The binder covers a patch on a bacterial VapC family toxin, part of a type II toxin-antitoxin system, where a helix runs into an acidic loop and strand, beside a second helix end and loop.

The target's sequence is: MRLLLDTHVALWAIADSKRLSKAARSMMTEADEVYVSAASVWEVAIKRTLGKIDLDAQTFASAVRDSGFMSLAISDKHAAGVQALPLHHADPFDRLLAAQAIAEPLRLLTADPQLEPYSELVVRV

The starting antibody Fv is: VH: EVQLVESGGGLVQPGGSLRLSCAASGFTGTFYRYHWVRQAPGKGLEWVGLIKTGSGSTIYDPKFQDRATISADNSKNTAYLQMNSLRAEDTAVYYCARAPYRRILYWGQGTLVTVSS VL: DIQMTQSPSSLSASVGDRVTITCRASRDISNKLNWYQQKPGKAPKVLIYYANRLFEGVPSRFSGSGSGTDYTLTISSLQPEDFATYYCLQSYDSPYTFGQGTKVEIK

The two are predicted to dock like this:
């Protein structure tokens, strides 16, 4: 089972936060590989600039690697795939993560119920 | 700096047992696996098994299943290999290795086990 | 068990030579192949993981390629410190299995 983390799940995982559910921890422990997208690094950078998070984006990227997760680059196929998604919500980062999950394929772990309609590959945790 | 240090090697008689330790330092996170790999003198590398630190579940090469036990103490950041019913062909340097998922990236220096009468 | 066959078993080369070592799996291992260097009396150290990903701090003269069952380690310009034995490892399926090793000797 190959996983892609959404940005919040990735943040909780690197911080070993109690907000990371037991189901998410179990899936991540038993996975074949866990990915964190460059889209999540980009989202952290934007949130840092806006003062919404007190975490440097380069520090986040390093922590992702130190936690043993793989980095997932954004390809043209990923970016173009966004246009085929239904308009369930407006968050461009979540939409790109869903497109990446569909294209690879990967199971996308999220705590956000708004992502579930995008694909059967989305796993609410 | 990440570091793995094996201990517990030495001379053992045939039929004896040994318990090897692997002390890890400088690692963070809970999604790493410990591996045990051995190398007989002048020979190649041979995988013994692994333990997943998150769940404690283990996987072994079937050749060792009946006489090897891998365990971990996460509070001490230490993994163990128990080997029973030792024979001369078990003489090897035993390495501990640490892996995020399927990537064995970090190795200890090894500890020599000699099985001889 | 997946068998890993390395080739050649040994080779001698001069400083500056391009060296190629191959590893063949008995079945598809989906790029779950790592390359290790081991110097005499030392532990192995990783060069490449997942067929073609260079580990941090490893010199860029090392590269990996291949897919499916056939994988290659290349040293583009052999250096004196590259005298070692090289191993491949498949981590696709248990038990994990190593190739038998390739000894590289500097002329």
């Amino acid at each position: 089972m190959r996983l892609l983390l959404d940005t919040h799940v990735a943040l909780w995982a690197i911080a070993d936060s109690k907000r990371l559910s037991k189901a998410a921890r179990s899936m991540m422990t038993e996975a074949d590989e866990v990915y964190v997208s460059a889209a999540s690094v980009w989202e952290v950078a934007i949130k840092r600039t806006l003062g919404k998070i007190d975490l440097d984006a380069q520090t986040f990227a390093s922590a992702v690697r130190d936690s043993g997760f793989m980095s997932l680059a954004i390809s043209d196929k990923h970016a173009a795939g966004v246009q085929a998604l239904p308009l369930h919500h407006a968050d461009p980062f979540d939409r790109l993560l869903a497109a990446q999950a569909i294209a690879e394929p990967l199971r996308l772990l999220t705590a956000d119920p708004q992502l579930e309609p995008y694909s059967e590959l989305v796993v609410r945790v | 700096e990440v570091q793995l240090v094996e201990s517990g090697g030495g001379l053992v008689q045939p039929g004896g047992s040994l318990r090897l330790s692997c002390a890890a330092s400088g690692f963070t996170g809970t999604f790493y696996r410990y591996h045990w790999v051995r190398q007989a003198p002048g020979k190649g590398l041979e995988w013994v098994g692994l333990i997943k630190t998150g769940s404690g579940s283990t996987i072994y090469d079937p050749k060792f299943q009946d006489r090897a036990t891998i365990s971990a103490d996460n509070s001490k950041n230490t993994a163990y290999l128990q080997m029973n019913s030792l024979r001369a062909e078990d003489t090897a340097v035993y390495y501990c290795a640490r892996a995020p998922y399927r990537r064995i990236l970090y190795w200890g220096q090894g500890t020599l086990v000699t099985v001889s009468s | 068990d997946i068998q890993m066959t390395q080739s050649p078993s040994s080779l001698s080369a001069s400083v500056g030579d391009r060296v190629t070592i191959t590893c063949r799996a008995s079945r598809d291992i989906s790029n779950k192949l790592n390359w290790y260097q081991q110097k005499p009396g030392k532990a192995p150290k990783v060069l490449i993981y997942y067929a073609n990903r260079l580990f941090e701090g490893v010199p860029s003269r090392f590269s990996g390629s291949g897919s499916g069952t056939d994988y290659t380690l290349t040293i583009s310009s052999l250096q004196p410190e590259d005298f070692a034995t090289y191993y491949c490892l498949q981590s696709y399926d248990s038990p994990y299995t190593f190739g038998q090793g390739t000894k590289v000797e500097i002329k």

All structures and binding effects here are computed, not measured. Numbering is sequential along each chain. Binder residues are marked heavy or light, and unmarked ones belong to the target. Each candidate is built on the best design so far, the baseline.

## Heavy K52H

Heavy Lys52, in CDR-H2, forms a salt bridge with Glu30. Is it true that K52H binds more poorly?

Yes, predicted binding is far weaker, and no reliable pose emerges. Histidine is shorter and mostly neutral, so it probably cannot keep the bridge.

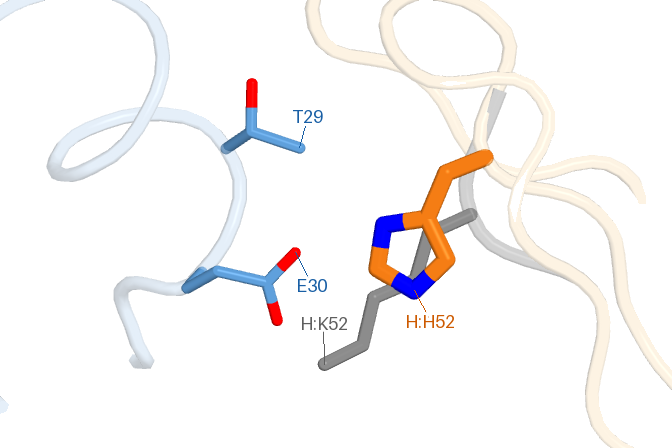
Heavy K52H, with the old side chain gray, the new one orange, and target Thr29 and Glu30 blue. Dashes in these pictures mark polar contacts in a single prediction; the discussion ignores those that don't recur across predictions.

## Heavy G54P and S55Y

In the same loop, heavy Gly54 grazes Thr29 and heavy Ser55 hydrogen-bonds to Glu30. Should we expect G54P with S55Y to change binding?

Yes, the prediction improves, making this the baseline. The proline rests on Thr29, the tyrosine trades the hydrogen bond for contact with Arg25, and heavy Arg33 gains a salt bridge to Asp32. Fuller coverage of the helix may explain the gain.

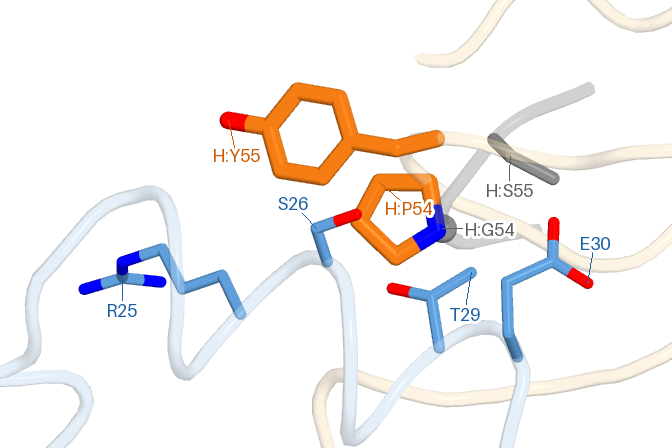
Heavy G54P and S55Y beside Arg25, Ser26, Thr29 and Glu30.

## Heavy Y55S

Heavy Tyr55 now leans on Arg25. Does reverting it with Y55S reduce the hold?

No, the modelled hold is about the same, and the baseline keeps tyrosine. Serine touches Thr29 and regains its bond to Glu30. This points to heavy Pro54 as the source of the previous gain, perhaps by stiffening the loop.

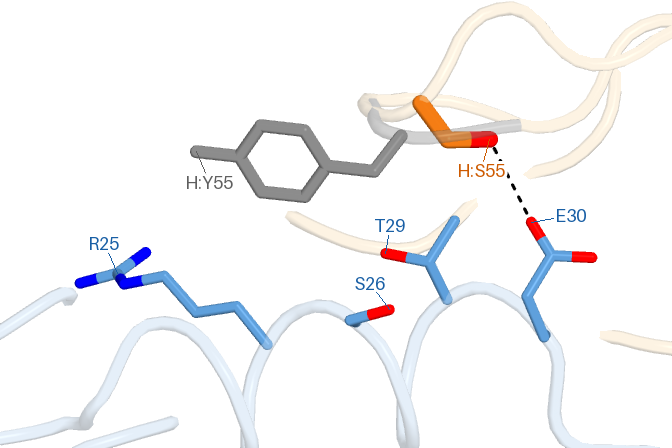
Heavy Y55S beside Arg25, Ser26, Thr29 and Glu30.

## Heavy F31I

Heavy Phe31, in CDR-H1, lies against Arg25, Met28 and Thr29. Before we order F31I, does it hurt binding?

Yes, predicted binding suffers badly. Isoleucine keeps Met28 and Thr29 but loses Arg25, suggesting that a branched hydrophobic side chain cannot cover this helix as the flat ring does.

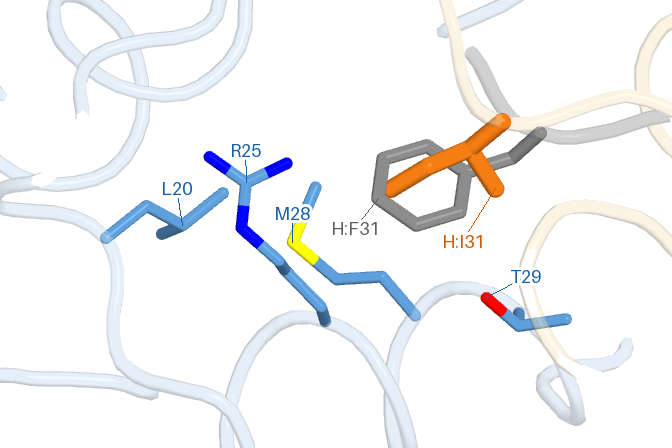
Heavy F31I among Leu20, Arg25, Met28 and Thr29.

## Heavy K52L and R103N

Heavy Lys52 pairs with Glu30, while heavy Arg103, in CDR-H3, hydrogen-bonds to the Gly68 backbone. Would K52L with R103N tighten or loosen the grip?

The computed grip loosens sharply, with no trustworthy pose. Removing two positive charges opposite an acidic surface is a plausible cause.

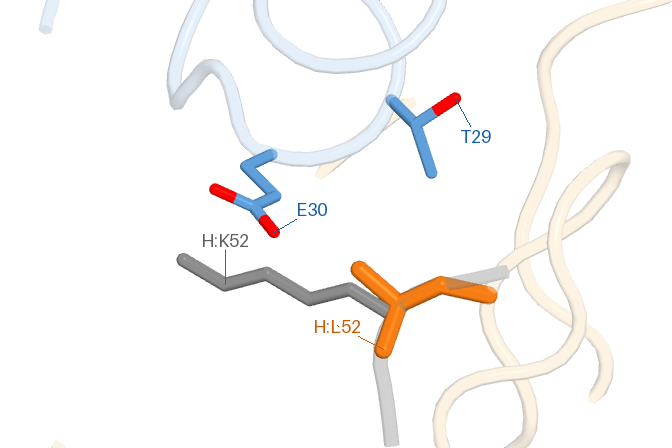
Heavy K52L near Thr29 and Glu30.

## Heavy Y101F

Heavy Tyr101, in CDR-H3, nestles among Ala31, Asp32, Val34, Gly68 and Phe69 and hydrogen-bonds to the Met28 backbone. Does binding rise after Y101F?

Yes, it is predicted to rise, and the edit joins the baseline. Phenylalanine keeps the packing without the hydrogen bond, and heavy Arg102 adds a backbone bond to Asp32. The ring seems to matter more than its hydroxyl.

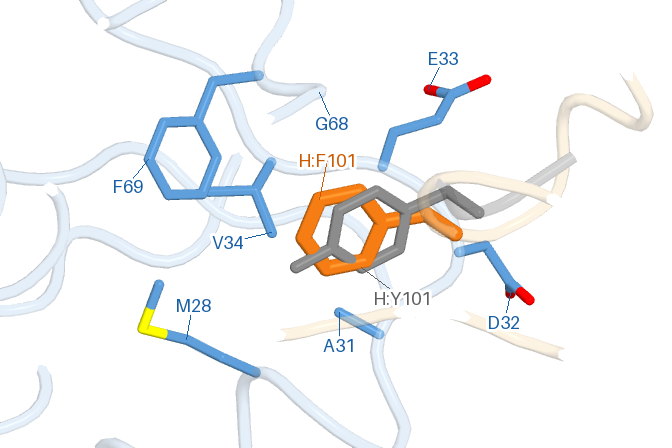
Heavy Y101F amid Met28, Ala31, Asp32, Val34 and Phe69.

## Heavy K52R and P54H

Heavy Lys52 bridges to Glu30, and heavy Pro54 sits on Thr29. Is the K52R and P54H candidate a poorer binder?

Yes, it is predicted to be far poorer, and its pose is uncertain. Arginine preserves the charge, so its bulkier tip, the proline's replacement or both may be responsible.

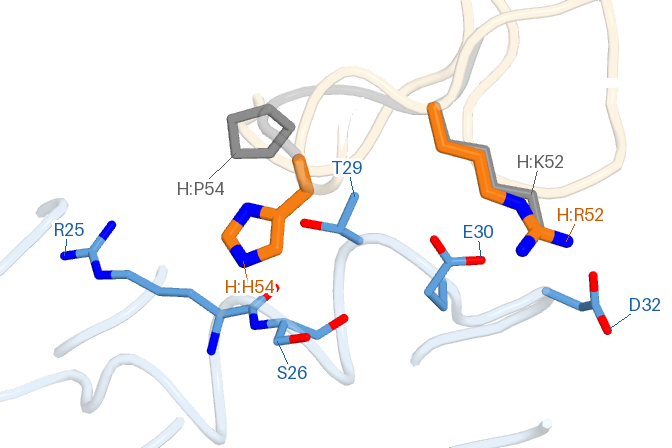
Heavy K52R and P54H, laid onto the earlier design's pose, near Thr29 and Glu30.

## Heavy T30I, T53V, S57R and P100Y

Heavy Thr30 skims Ala13 and Asp16, and heavy Thr53 skims Thr29. Heavy Ser57 hydrogen-bonds to Glu30, and heavy Pro100 touches Gly68. Should T30I, T53V, S57R and P100Y leave binding intact or change it?

They change predicted binding for the better, and all are carried forward. Heavy Ile30 meets Asp16, heavy Val53 still only skims Thr29, and heavy Arg57 forms a salt bridge with Glu30. Heavy Tyr100 covers Ser67 and Gly68 and bonds to the Asp66 backbone. Added charge pairing and coverage probably help, though no single edit can take the credit.

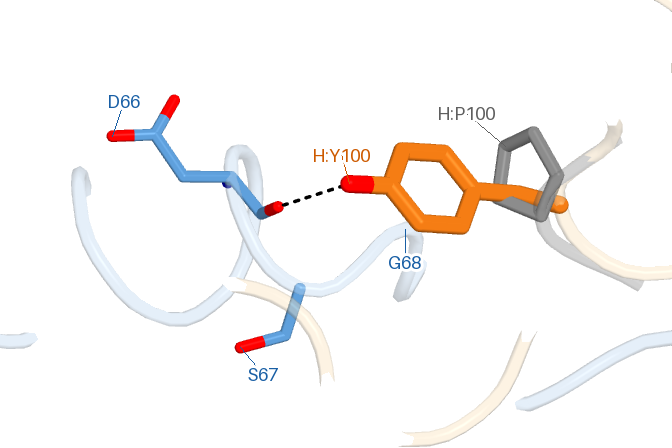
Heavy P100Y beside Asp66, Ser67 and Gly68.

## Heavy F101Y and R102H

Heavy Phe101 contacts Ala31, Asp32, Val34 and Phe69, and heavy Arg102 forms a salt bridge with Asp32. Does binding rise after F101Y with R102H?

Yes, computed binding rises, and this becomes the baseline. Tyrosine recovers the Met28 backbone bond, and histidine hydrogen-bonds to Asp32. Glu33 exchanges a salt bridge with light Lys32 for one with heavy Arg103 and gains a hydrogen bond from light Tyr50. Since phenylalanine fared better earlier, the benefit may lie in this rearrangement more than in the hydroxyl.

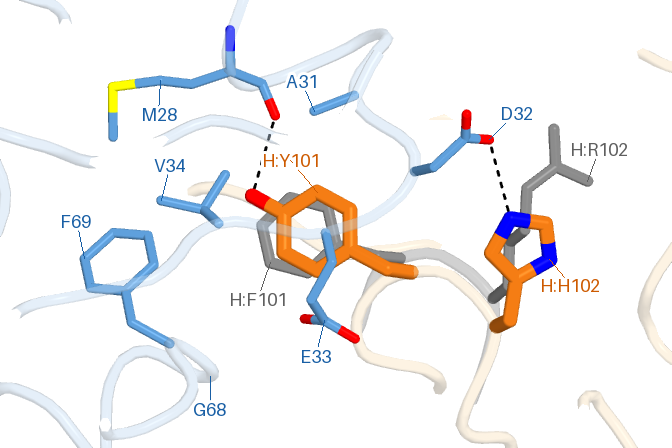
Heavy F101Y and R102H near Met28, Asp32 and Glu33.

## Heavy T28V, F31W and V53T, light Y50F

Heavy Thr28 brushes Asp66, heavy Val53 brushes Thr29, and heavy Phe31 now contacts Leu20, Arg25, Met28, Thr29 and Phe69. Light Tyr50, in CDR-L2, bonds to Glu33. Do heavy T28V, F31W and V53T with light Y50F reduce the hold?

Yes, the predicted hold is greatly reduced. The valine meets Asp66, the threonine changes little, and the tryptophan reaches Ala13 but leaves Thr29. Light Phe50 shifts to Met70, and Glu33 loses its bridge to heavy Arg103. Disruption around Glu33 or the larger ring could be the cost.

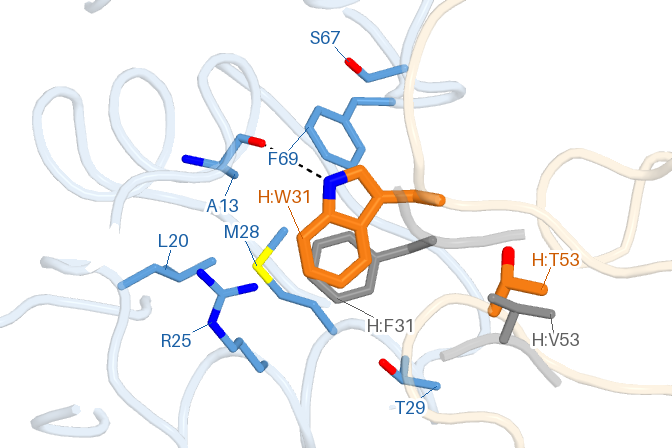
Heavy F31W and V53T with Ala13, Leu20, Met28 and Thr29.

## Heavy F31S and R103K

Heavy Phe31 covers the helix, while heavy Arg103 engages Glu33, Gly68 and Met70. Would F31S with R103K hurt binding?

Yes, modelled binding suffers severely. Serine reaches only Thr29, and lysine keeps Gly68 and Met70 but misses Glu33. Lost packing and lost charge pairing probably both contribute.

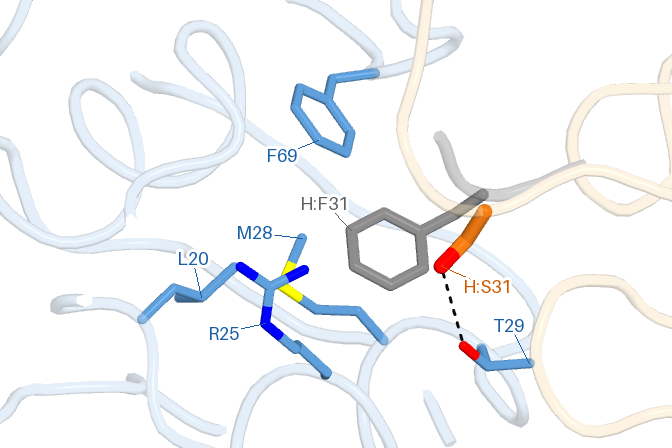
Heavy F31S among Leu20, Arg25, Met28, Thr29 and Phe69.

## Heavy Y55K and Y101N

Heavy Tyr55 lies along Arg25, Ser26 and Thr29, and heavy Tyr101 spans Ala31 to Val34 while bonding to Met28. Would Y55K with Y101N tighten or loosen the grip?

They are predicted to loosen it greatly. Lysine hydrogen-bonds to Ser26 and asparagine to the Ala31 backbone, but these bonds apparently cannot replace the rings' broad packing.

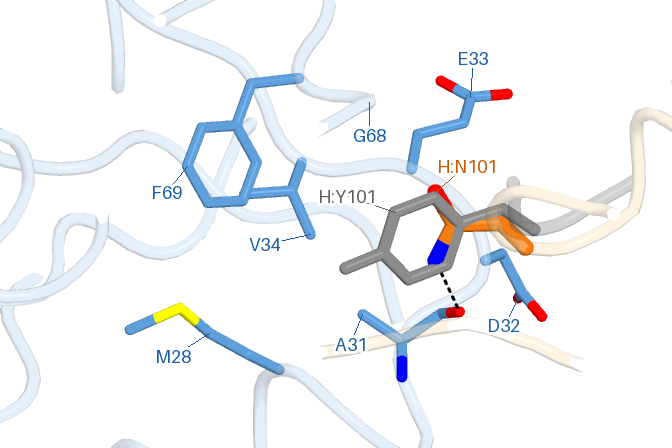
Heavy Y101N near Met28, Ala31, Asp32 and Val34.

## Heavy F31P and R33F

Heavy Phe31 sits against the helix, and heavy Arg33 hydrogen-bonds to the backbones of Thr29 and Ala31. Does binding rise after F31P with R33F?

No, computed binding falls steeply, leaving no dependable pose. Proline probably covers too little, and phenylalanine's side chain cannot donate those hydrogen bonds.

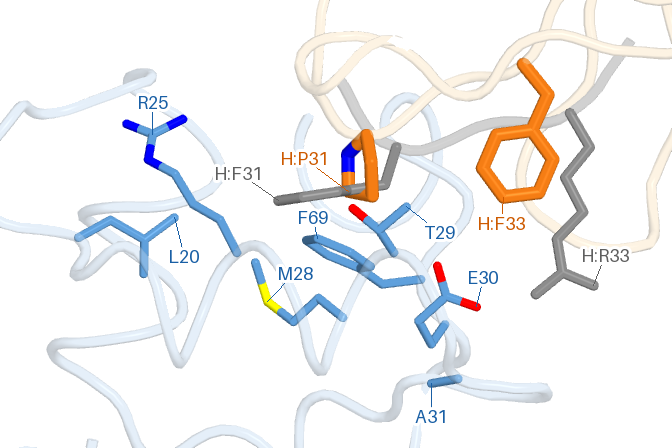
Heavy F31P and R33F near Met28, Thr29 and Ala31.

## Heavy K52N, light Y50K

Heavy Lys52 pairs with Glu30, and light Tyr50 bonds to Glu33. Does heavy K52N with light Y50K bind more poorly than the baseline?

Yes, far more poorly in the prediction. Asparagine offers Glu30 a hydrogen bond but no charge. Light Lys50 bonds to Tyr35 and bridges to Glu33, which heavy Arg103 releases, so the new salt bridge may merely displace an old one.

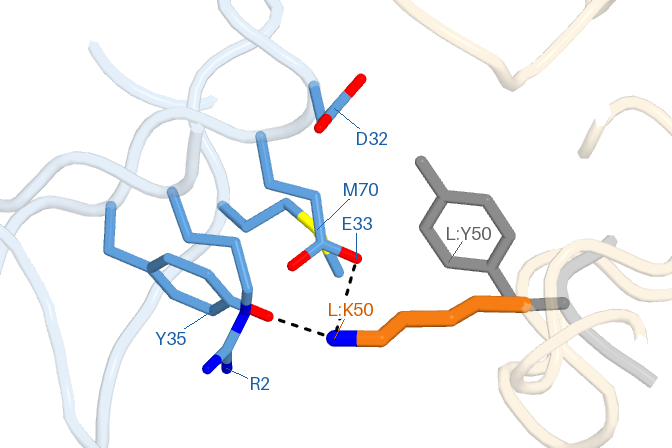
Light Y50K near Glu33, Tyr35 and Met70.

## Heavy Y100T and Y101H

Heavy Tyr100 reaches from Asp66 to Gly68, and heavy Tyr101 lines Ala31 to Val34. Should we expect Y100T with Y101H to leave binding intact?

No, predicted binding becomes much worse. Threonine retains only Gly68. Histidine keeps the Met28 bond but loses Glu33, as does heavy Arg103. The smaller side chains likely fill this site less well.

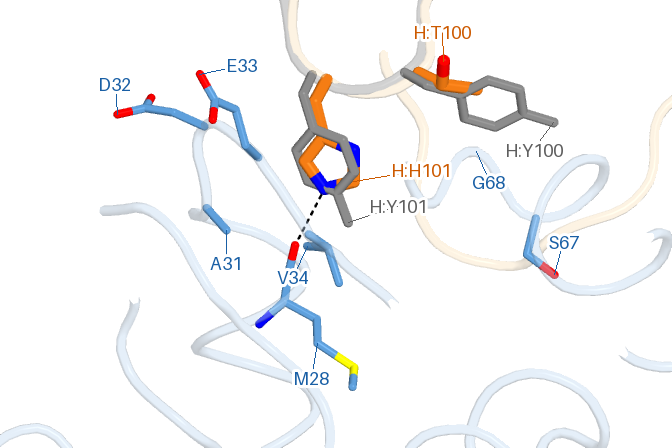
Heavy Y100T and Y101H with Met28, Glu33, Ser67 and Gly68.

## Heavy F31L, Y100D and Y101V, light R53L

Heavy Phe31, heavy Tyr100 and heavy Tyr101 cover the helix and neighboring loops, while light Arg53 hardly reaches Met70. Do heavy F31L, Y100D and Y101V with light R53L reduce the hold?

Yes, the expected hold drops drastically, and no convincing pose remains. Losing three rings and adding negative charge near Asp66 are plausible causes that this candidate cannot separate.

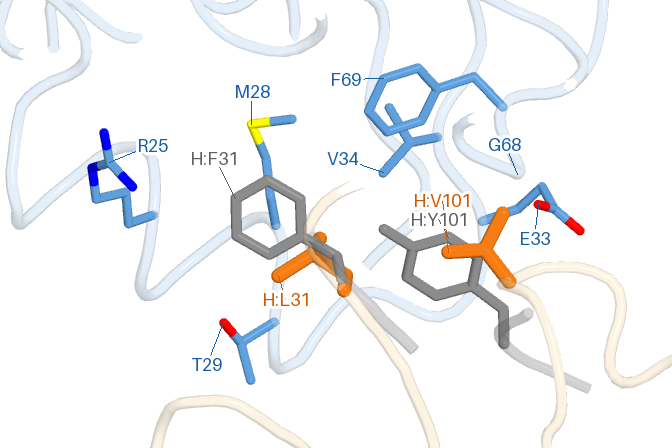
Heavy Y101V and F31L, laid onto the earlier design's pose, near Met28, Val34 and Phe69.

## Heavy K52H, light Y50K

Heavy Lys52 holds Glu30, and light Tyr50 holds Glu33. Does heavy K52H with light Y50K hurt binding?

Yes, predicted binding suffers greatly. Histidine scarcely reaches Thr29 and Glu30. Light Lys50 again takes Glu33 from heavy Arg103, and here sits near the positive Arg2. Lost bridges and repulsion probably outweigh the new pairing.

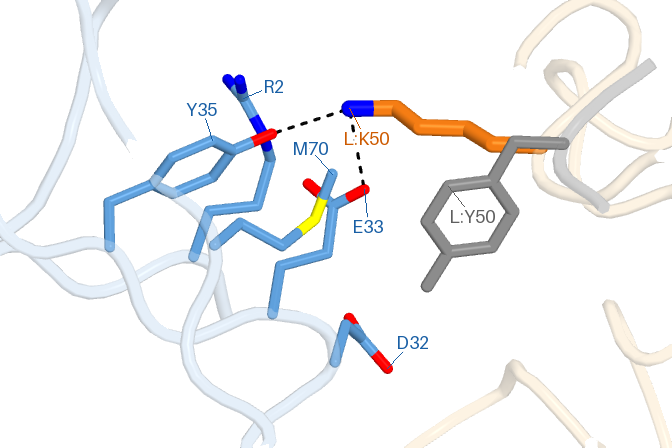
Light Y50K near Arg2, Glu33 and Tyr35.

## What the predictions favor

The best design is the candidate that introduces heavy F101Y and R102H. Relative to the start, it carries heavy T30I, T53V, G54P, S55Y, S57R, P100Y and R102H. It is predicted to bind far better, with a confidently modelled interface.

Its sequence is: VH: EVQLVESGGGLVQPGGSLRLSCAASGFTGIFYRYHWVRQAPGKGLEWVGLIKVPYGRTIYDPKFQDRATISADNSKNTAYLQMNSLRAEDTAVYYCARAYYHRILYWGQGTLVTVSS VL: DIQMTQSPSSLSASVGDRVTITCRASRDISNKLNWYQQKPGKAPKVLIYYANRLFEGVPSRFSGSGSGTDYTLTISSLQPEDFATYYCLQSYDSPYTFGQGTKVEIK

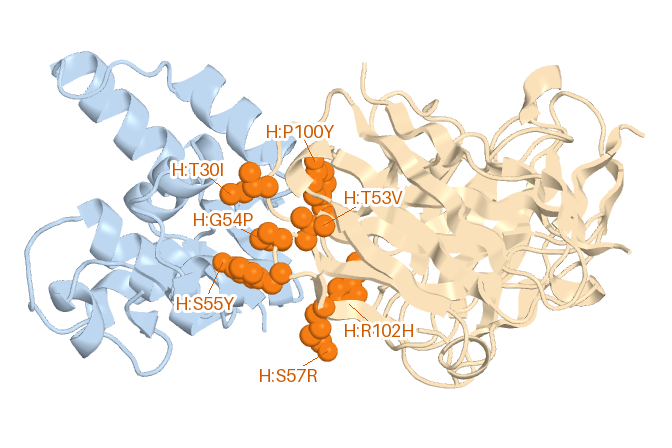
The final complex, with the target pale blue, the binder pale orange and side chains that differ from the start as orange spheres.

The predictions favor aromatic packing at the center: phenylalanine at heavy 31 against the helix, and tyrosine or phenylalanine at heavy 101 beside Ala31 to Val34. Proline suits heavy 54, while heavy 55 accepts serine or tyrosine. Heavy Tyr100 extends the coverage to Asp66, though its support comes only from combined edits.

Around those rings, they favor well-placed partners for the target's acids. Glu30 takes heavy Lys52 and heavy Arg57, Asp32 takes heavy His102, and Glu33 takes heavy Arg103 and light Tyr50, while heavy Arg33 holds the nearby backbone. Of these, only the lysine is tested alone. The predictions argue against replacing it, shrinking the central rings, or adding a charge that competes for Glu33.